Researcher: Which surface of the target, a bacterial addiction module antitoxin, does this nanobody cover?

The target sequence: MANYKLVFRQSVAKDFRPIPNKDVTRILQRIEELQENPRPVGSEKLSGQERYRVRQGVYRIIYEVADELLIVTVVKVGHRKQVYKRS

The starting nanobody: QVQLVESGGGLVQAGGSLRLSCAASGFTFSDYSMGWYRQAPGKQRELVAAIIVWIRKYYGDSVKGRFTISRGNAKNTVYLQMNSLSVEDTAVYYCARGYPGRYSVDSASDMDYWGQGTQVTVSS

Modeller: It covers a patch of helices, a strand and a short loop, where hydrophobic side chains lie among polar ones. Both the structures and the changes in binding are computed, and none is measured. Numbering is sequential along each chain and follows no antibody scheme.

From CDR2, binder I52 and I55 rest against target L28, F8 and F16, while CDR3 reaches target L6, E32 and Q35. Each design is compared with the template, the best binder sequence so far.

Researcher: Binder I55 touches target F8 and F16, Y58 hydrogen-bonds to target N21 and T25, and Y103 lies against target L6, F8, L28 and E32. What do I55->V, Y58->K and Y103->F do together?

Modeller: The design is expected to be a weaker binder. It has no reliable predicted pose, and the three effects cannot be separated.

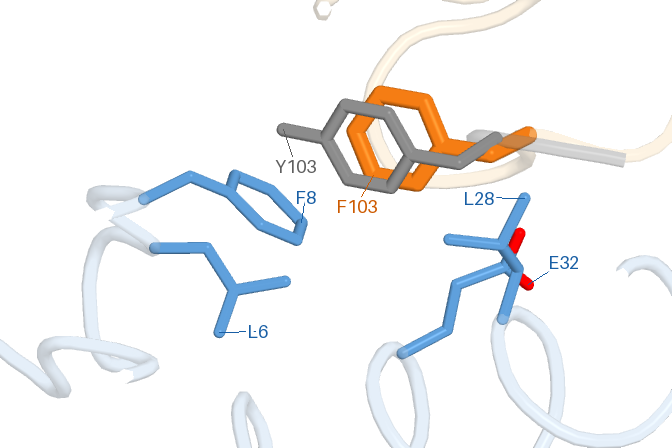
Y103->F near target L6, F8, L28 and E32, with the old side chain gray, the new one orange and target residues blue. Dashes in these pictures mark polar contacts in a single prediction; the text follows the consensus of the predictions, so the two can differ.

Researcher: In CDR3, R102 only grazes target E32. What about R102->Y?

Modeller: Binding is less likely, by the model. No clear pose emerges, which so faint an original contact does not explain.

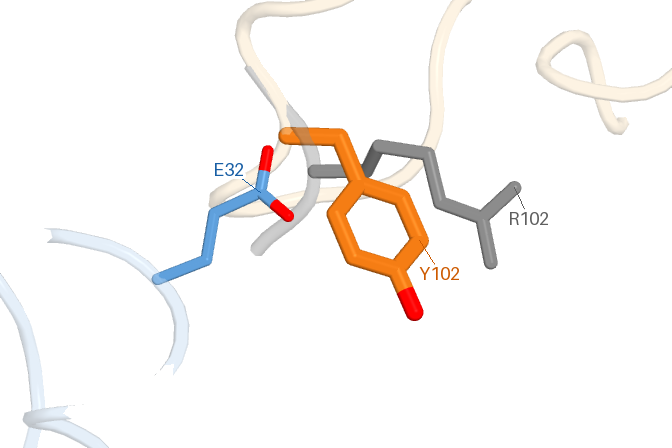
R102->Y beside target E32.

Researcher: Nearby, binder S104 hydrogen-bonds to target E32 through its backbone. And S104->H?

Modeller: That is expected to be a stronger binder, and it becomes the template. Histidine keeps the backbone bond, adds a side-chain hydrogen bond to E32, and settles against target T25, L28 and Q29. Its ring probably covers helix surface that serine is too short to reach.

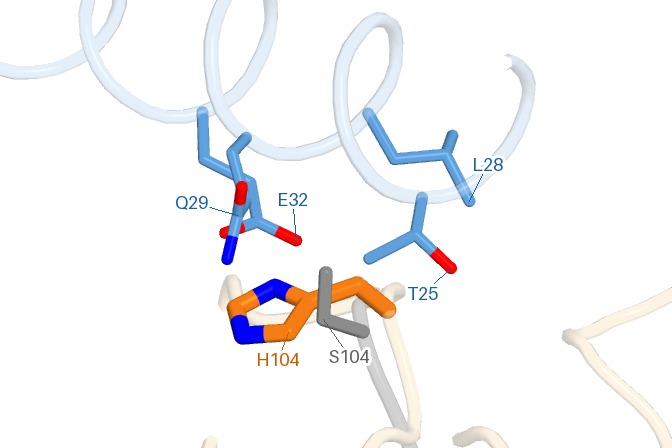
S104->H with target T25, L28, Q29 and E32.

Researcher: R56 in CDR2 hydrogen-bonds to target N21 and the backbone of target F16 and I19. How does R56->Y fare?

Modeller: By the model, it is far less likely to bind, and its placement is uncertain. Arginine can donate hydrogen bonds to several backbone carbonyls at once, which a tyrosine hydroxyl presumably cannot match.

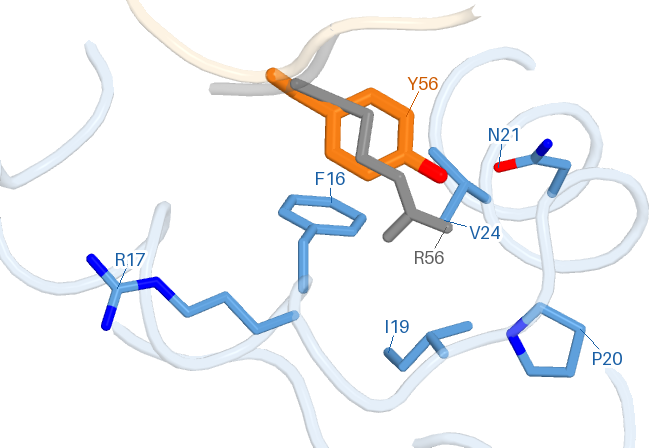
R56->Y near target F16, I19 and N21.

Researcher: And R56->W, in place of that same hydrogen-bonding arginine?

Modeller: A much weaker binder is expected, again without a dependable pose. Tryptophan is rigid and has a single side-chain donor, so it probably shares tyrosine's limitation.

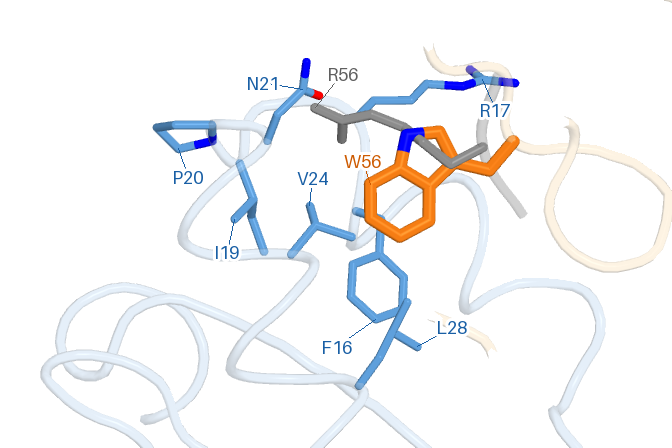
R56->W near target F16, I19, N21 and V24.

Researcher: The backbone of G101 in CDR3 hydrogen-bonds to target Q35. What happens with G101->A?

Modeller: The model makes binding far less likely and finds no convincing arrangement. The loop may need glycine's backbone freedom, or may lack comfortable room for a side chain.

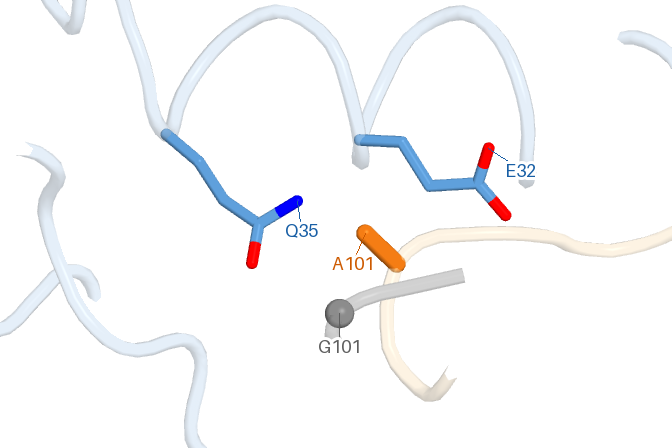
G101->A beside target E32 and Q35.

Researcher: W54 in CDR2 leans on target F8 and A13. What of W54->I?

Modeller: It is expected to be a much weaker binder, with no settled pose. Being hydrophobic is apparently not enough at this position.

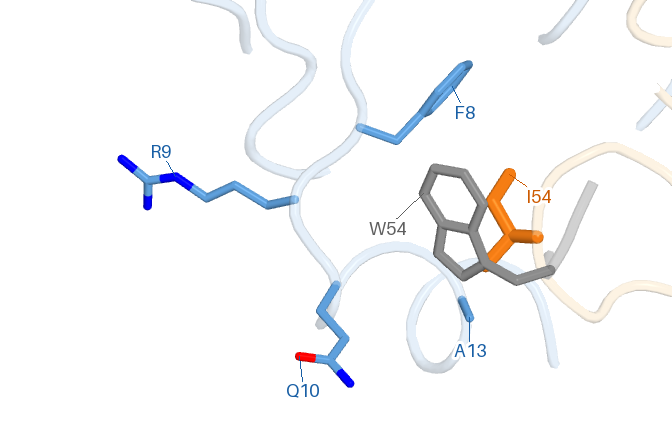
W54->I with target F8, R9, Q10 and A13.

Researcher: In the current template, Y58 of CDR2 simply rests against target N21. What does Y58->M do?

Modeller: This design is more likely to bind, by the model, so the template now carries M58 along with H104. Methionine touches the same N21, and the contacts leave the gain unexplained.

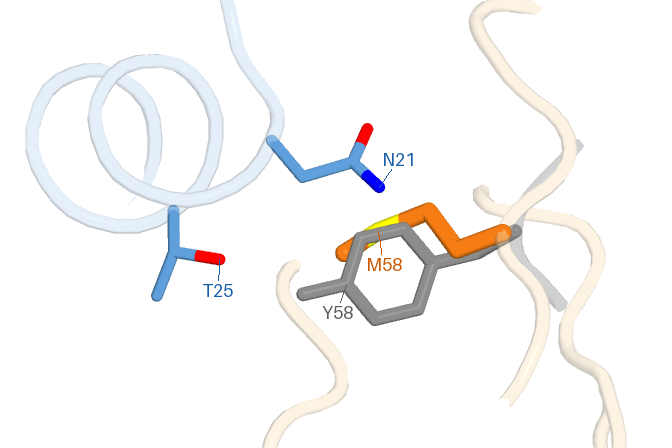
Y58->M near target N21 and T25.

Researcher: Take M58->F, G101->R and R102->K together. The old residues touch target N21, bond to target Q35 and brush target E32, respectively.

Modeller: The expectation is a far weaker binder. F58 adds contact with target V24, R101 adds a hydrogen bond to the backbone of target Y4, and K102 stays marginal, but binder H104 loses target L28. Replacing the glycine may shift CDR3, though no edit is isolated here.

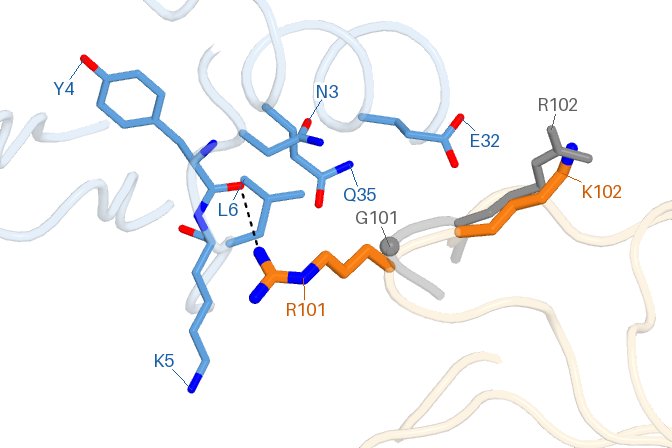
G101->R and R102->K with target Y4, E32 and Q35.

Researcher: What about I55->F, R56->M and H104->D? I55 meets target F8 and F16, R56 bonds to target F16, I19 and N21, and H104 lies along the target helix from T25 to E32.

Modeller: Binding becomes much less likely, by the model, and no pose is trustworthy. Plausibly, methionine forfeits arginine's hydrogen bonds, aspartate repels target E32, or phenylalanine crowds its site.

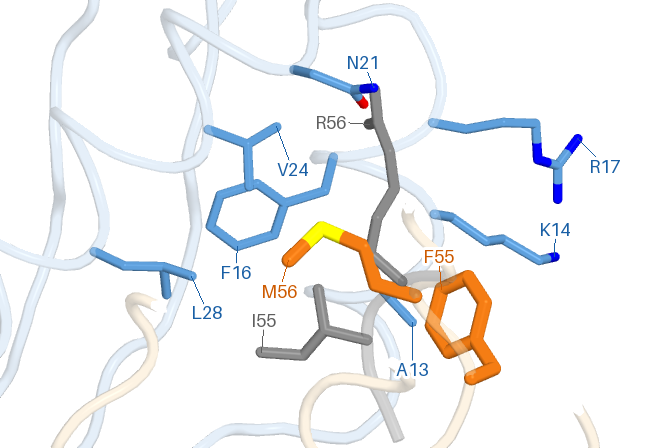
R56->M and I55->F near target A13, F16, N21 and L28.

Researcher: V53 in CDR2 has no consistent contact with the target. Does V53->L matter?

Modeller: It is expected to be a much weaker binder, and it cannot be placed with confidence. The contacts give no reason, though valine may help shape the loop.

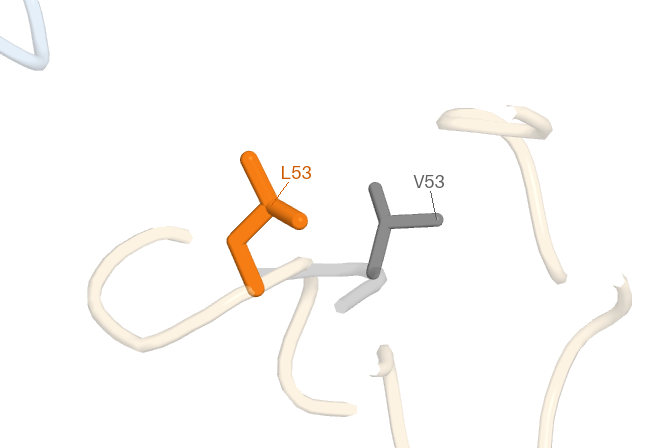
V53->L, with no target residue close enough to be drawn.

Researcher: And G101->L, at the glycine whose backbone bonds to target Q35?

Modeller: By the model, that is far less likely to bind, with the pose unresolved. Alongside the alanine and arginine designs, it suggests that this part of CDR3 does best without a side chain.

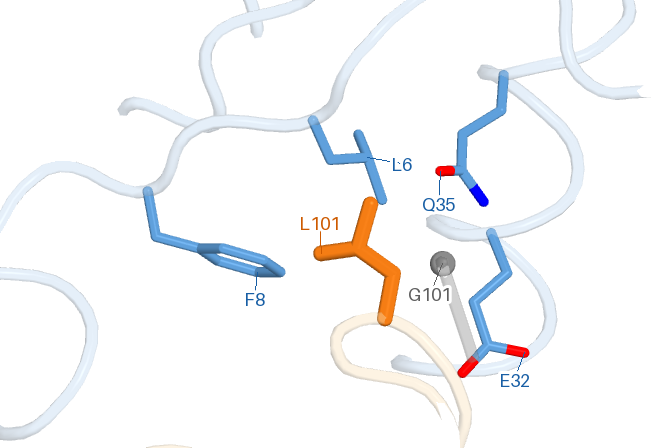
G101->L with target L6, F8, E32 and Q35.

Researcher: Consider M58->L, Y103->F and H104->T. M58 touches target N21, Y103 now sits on target L6 and F8, and H104 contacts target T25, L28, Q29 and E32.

Modeller: A much weaker binder is predicted. L58 keeps N21, and F103 adds contact with L28 and E32. However, T104 retains only the backbone bond to E32, and binder W54 loses target Q10. Giving up histidine's coverage of the helix is a likely contributor, since serine also lacks it, but the edits come together.

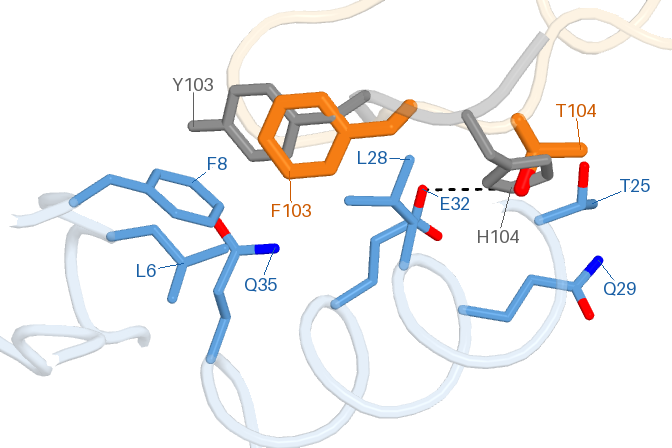
Y103->F and H104->T among target L6, F8, T25, L28, Q29 and E32.

Researcher: Binder R102 still only skims target E32. How does R102->Y do on this template?

Modeller: It is expected to be a weaker binder here too. Tyrosine does lie against E32, so closer contact alone is no benefit. Arginine's positive charge may suit this acidic neighbourhood.

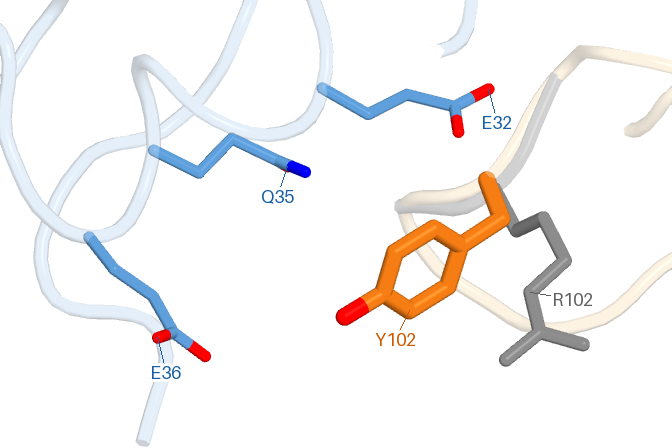
R102->Y near target E32, Q35 and E36.

Researcher: What about I55->N, where the isoleucine nestles against target F8 and F16?

Modeller: The model rates binding far less likely and offers no firm pose. A polar amide between those aromatic rings would probably shed water without finding hydrogen-bond partners.

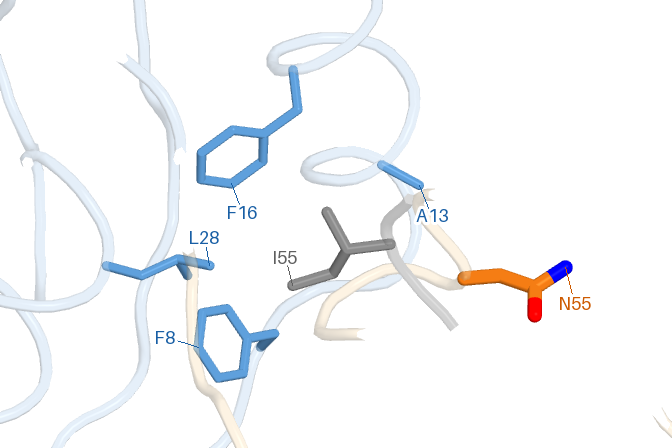
I55->N with target F8, A13, F16 and L28.

Researcher: Suppose I55->V, M58->E and H104->Y are combined. The old residues cover target F8 and F16, target N21, and the target helix from T25 to E32.

Modeller: That design is expected to be a far weaker binder, with no dependable structure for the complex. Valine may underfill its site, glutamate adds a charge, and tyrosine may be too long, but the blame cannot be assigned.

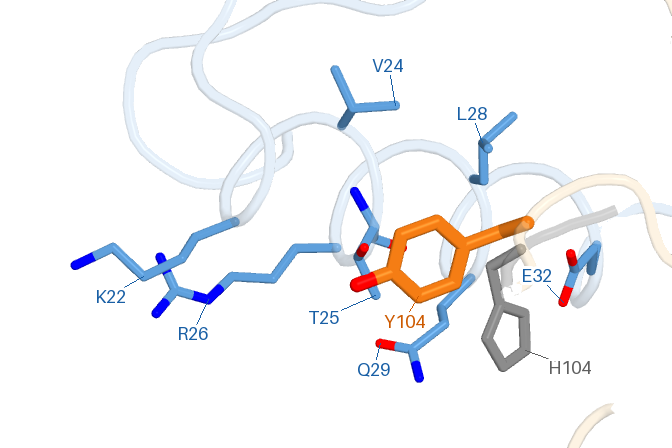
H104->Y near target T25, L28, Q29 and E32.

Researcher: And W54->D, G98->A and Y103->F? W54 touches target F8, Q10 and A13, and G98 in CDR3 has no lasting contact. Y103 rests on target L6 and F8, with its backbone bonded to target E32.

Modeller: Binding is more likely, by the model, and all three edits enter the template. D54 hardly reaches A13, A98 makes no regular contact, and F103 keeps tyrosine's contacts. The gains appear elsewhere: binder D31 in CDR1 forms a salt bridge with target K5, binder V53 meets target F8, and binder I55 reaches target A13.

Removing the bulky tryptophan may let its neighbours settle closer. Yet isoleucine is also smaller and fares poorly there, so size alone is no explanation, and no single edit earns the credit.

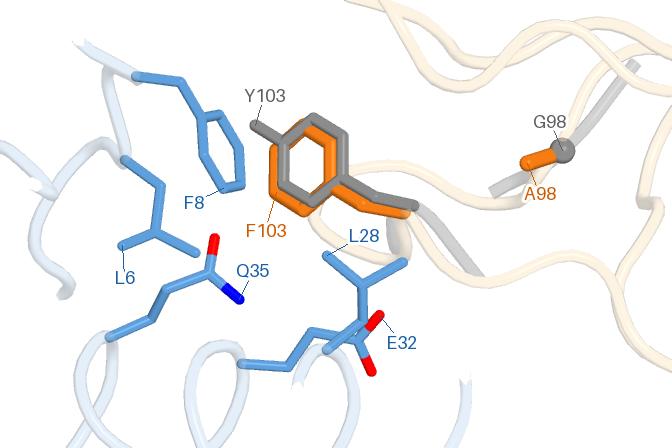
Y103->F and G98->A with target L6, F8, L28, E32 and Q35.

Researcher: Binder F103 lies on target L6 and F8. What does F103->W do?

Modeller: It is expected to be a much weaker binder. Tryptophan keeps those contacts and also presses on target E32, but binder V53 loses target F8 and binder I55 loses target A13. The larger ring may nudge CDR2 away from the surface.

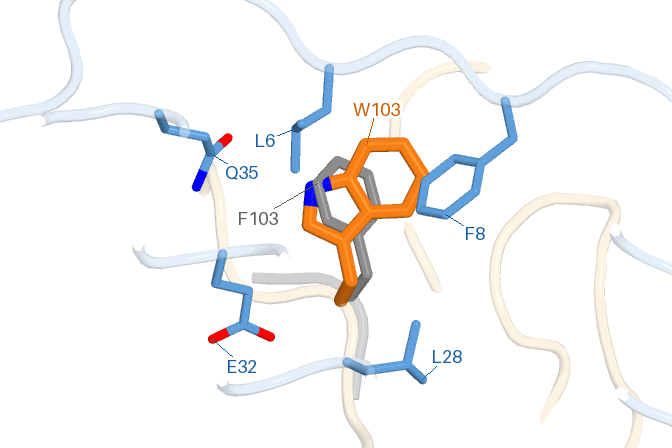
F103->W among target L6, F8, L28 and E32.

Researcher: Which design is best overall?

Modeller: The one carrying W54->D, Y58->M, G98->A, Y103->F and S104->H. It is expected to be a far stronger binder than the start, and its interface is predicted with confidence.

Its sequence: QVQLVESGGGLVQAGGSLRLSCAASGFTFSDYSMGWYRQAPGKQRELVAAIIVDIRKMYGDSVKGRFTISRGNAKNTVYLQMNSLSVEDTAVYYCARAYPGRFHVDSASDMDYWGQGTQVTVSS

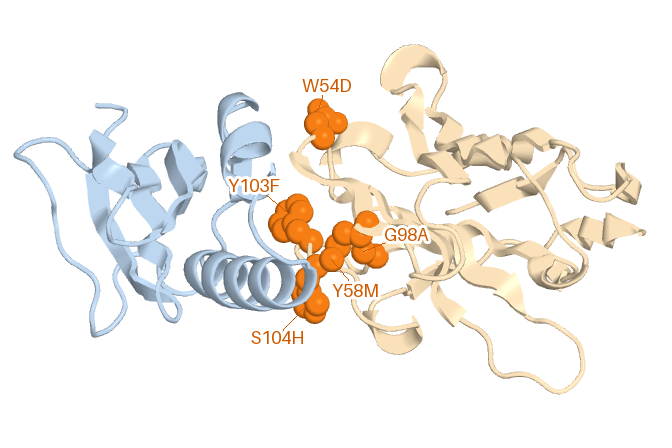
The final complex, with the target pale blue, the binder pale orange and the side chains that differ from the start as orange spheres.

Researcher: What does this target want from a binder?

Modeller: The predictions favor moderately sized hydrophobic side chains over target L6, F8, A13, F16 and L28, supplied by binder I52, V53, I55 and F103. Around them they favor well-matched polar contacts: arginine at binder position 56 for target N21 and the backbone of F16 and I19, and histidine at 104 for the target helix and its E32. Glycine is preferred at 101, whose backbone bonds to target Q35, and methionine over tyrosine at 58. In the best design, binder D31 also pairs with target K5, and binder D106 touches target T25.

They disfavor aromatic replacements for binder R56, a polar residue at 55, a side chain at 101, tyrosine at 102 and tryptophan at 103. Leucine at 53 and isoleucine at 54 fare badly too, so keeping a position hydrophobic does not make an edit safe. An added contact is best weighed against what the rest of the predicted interface loses.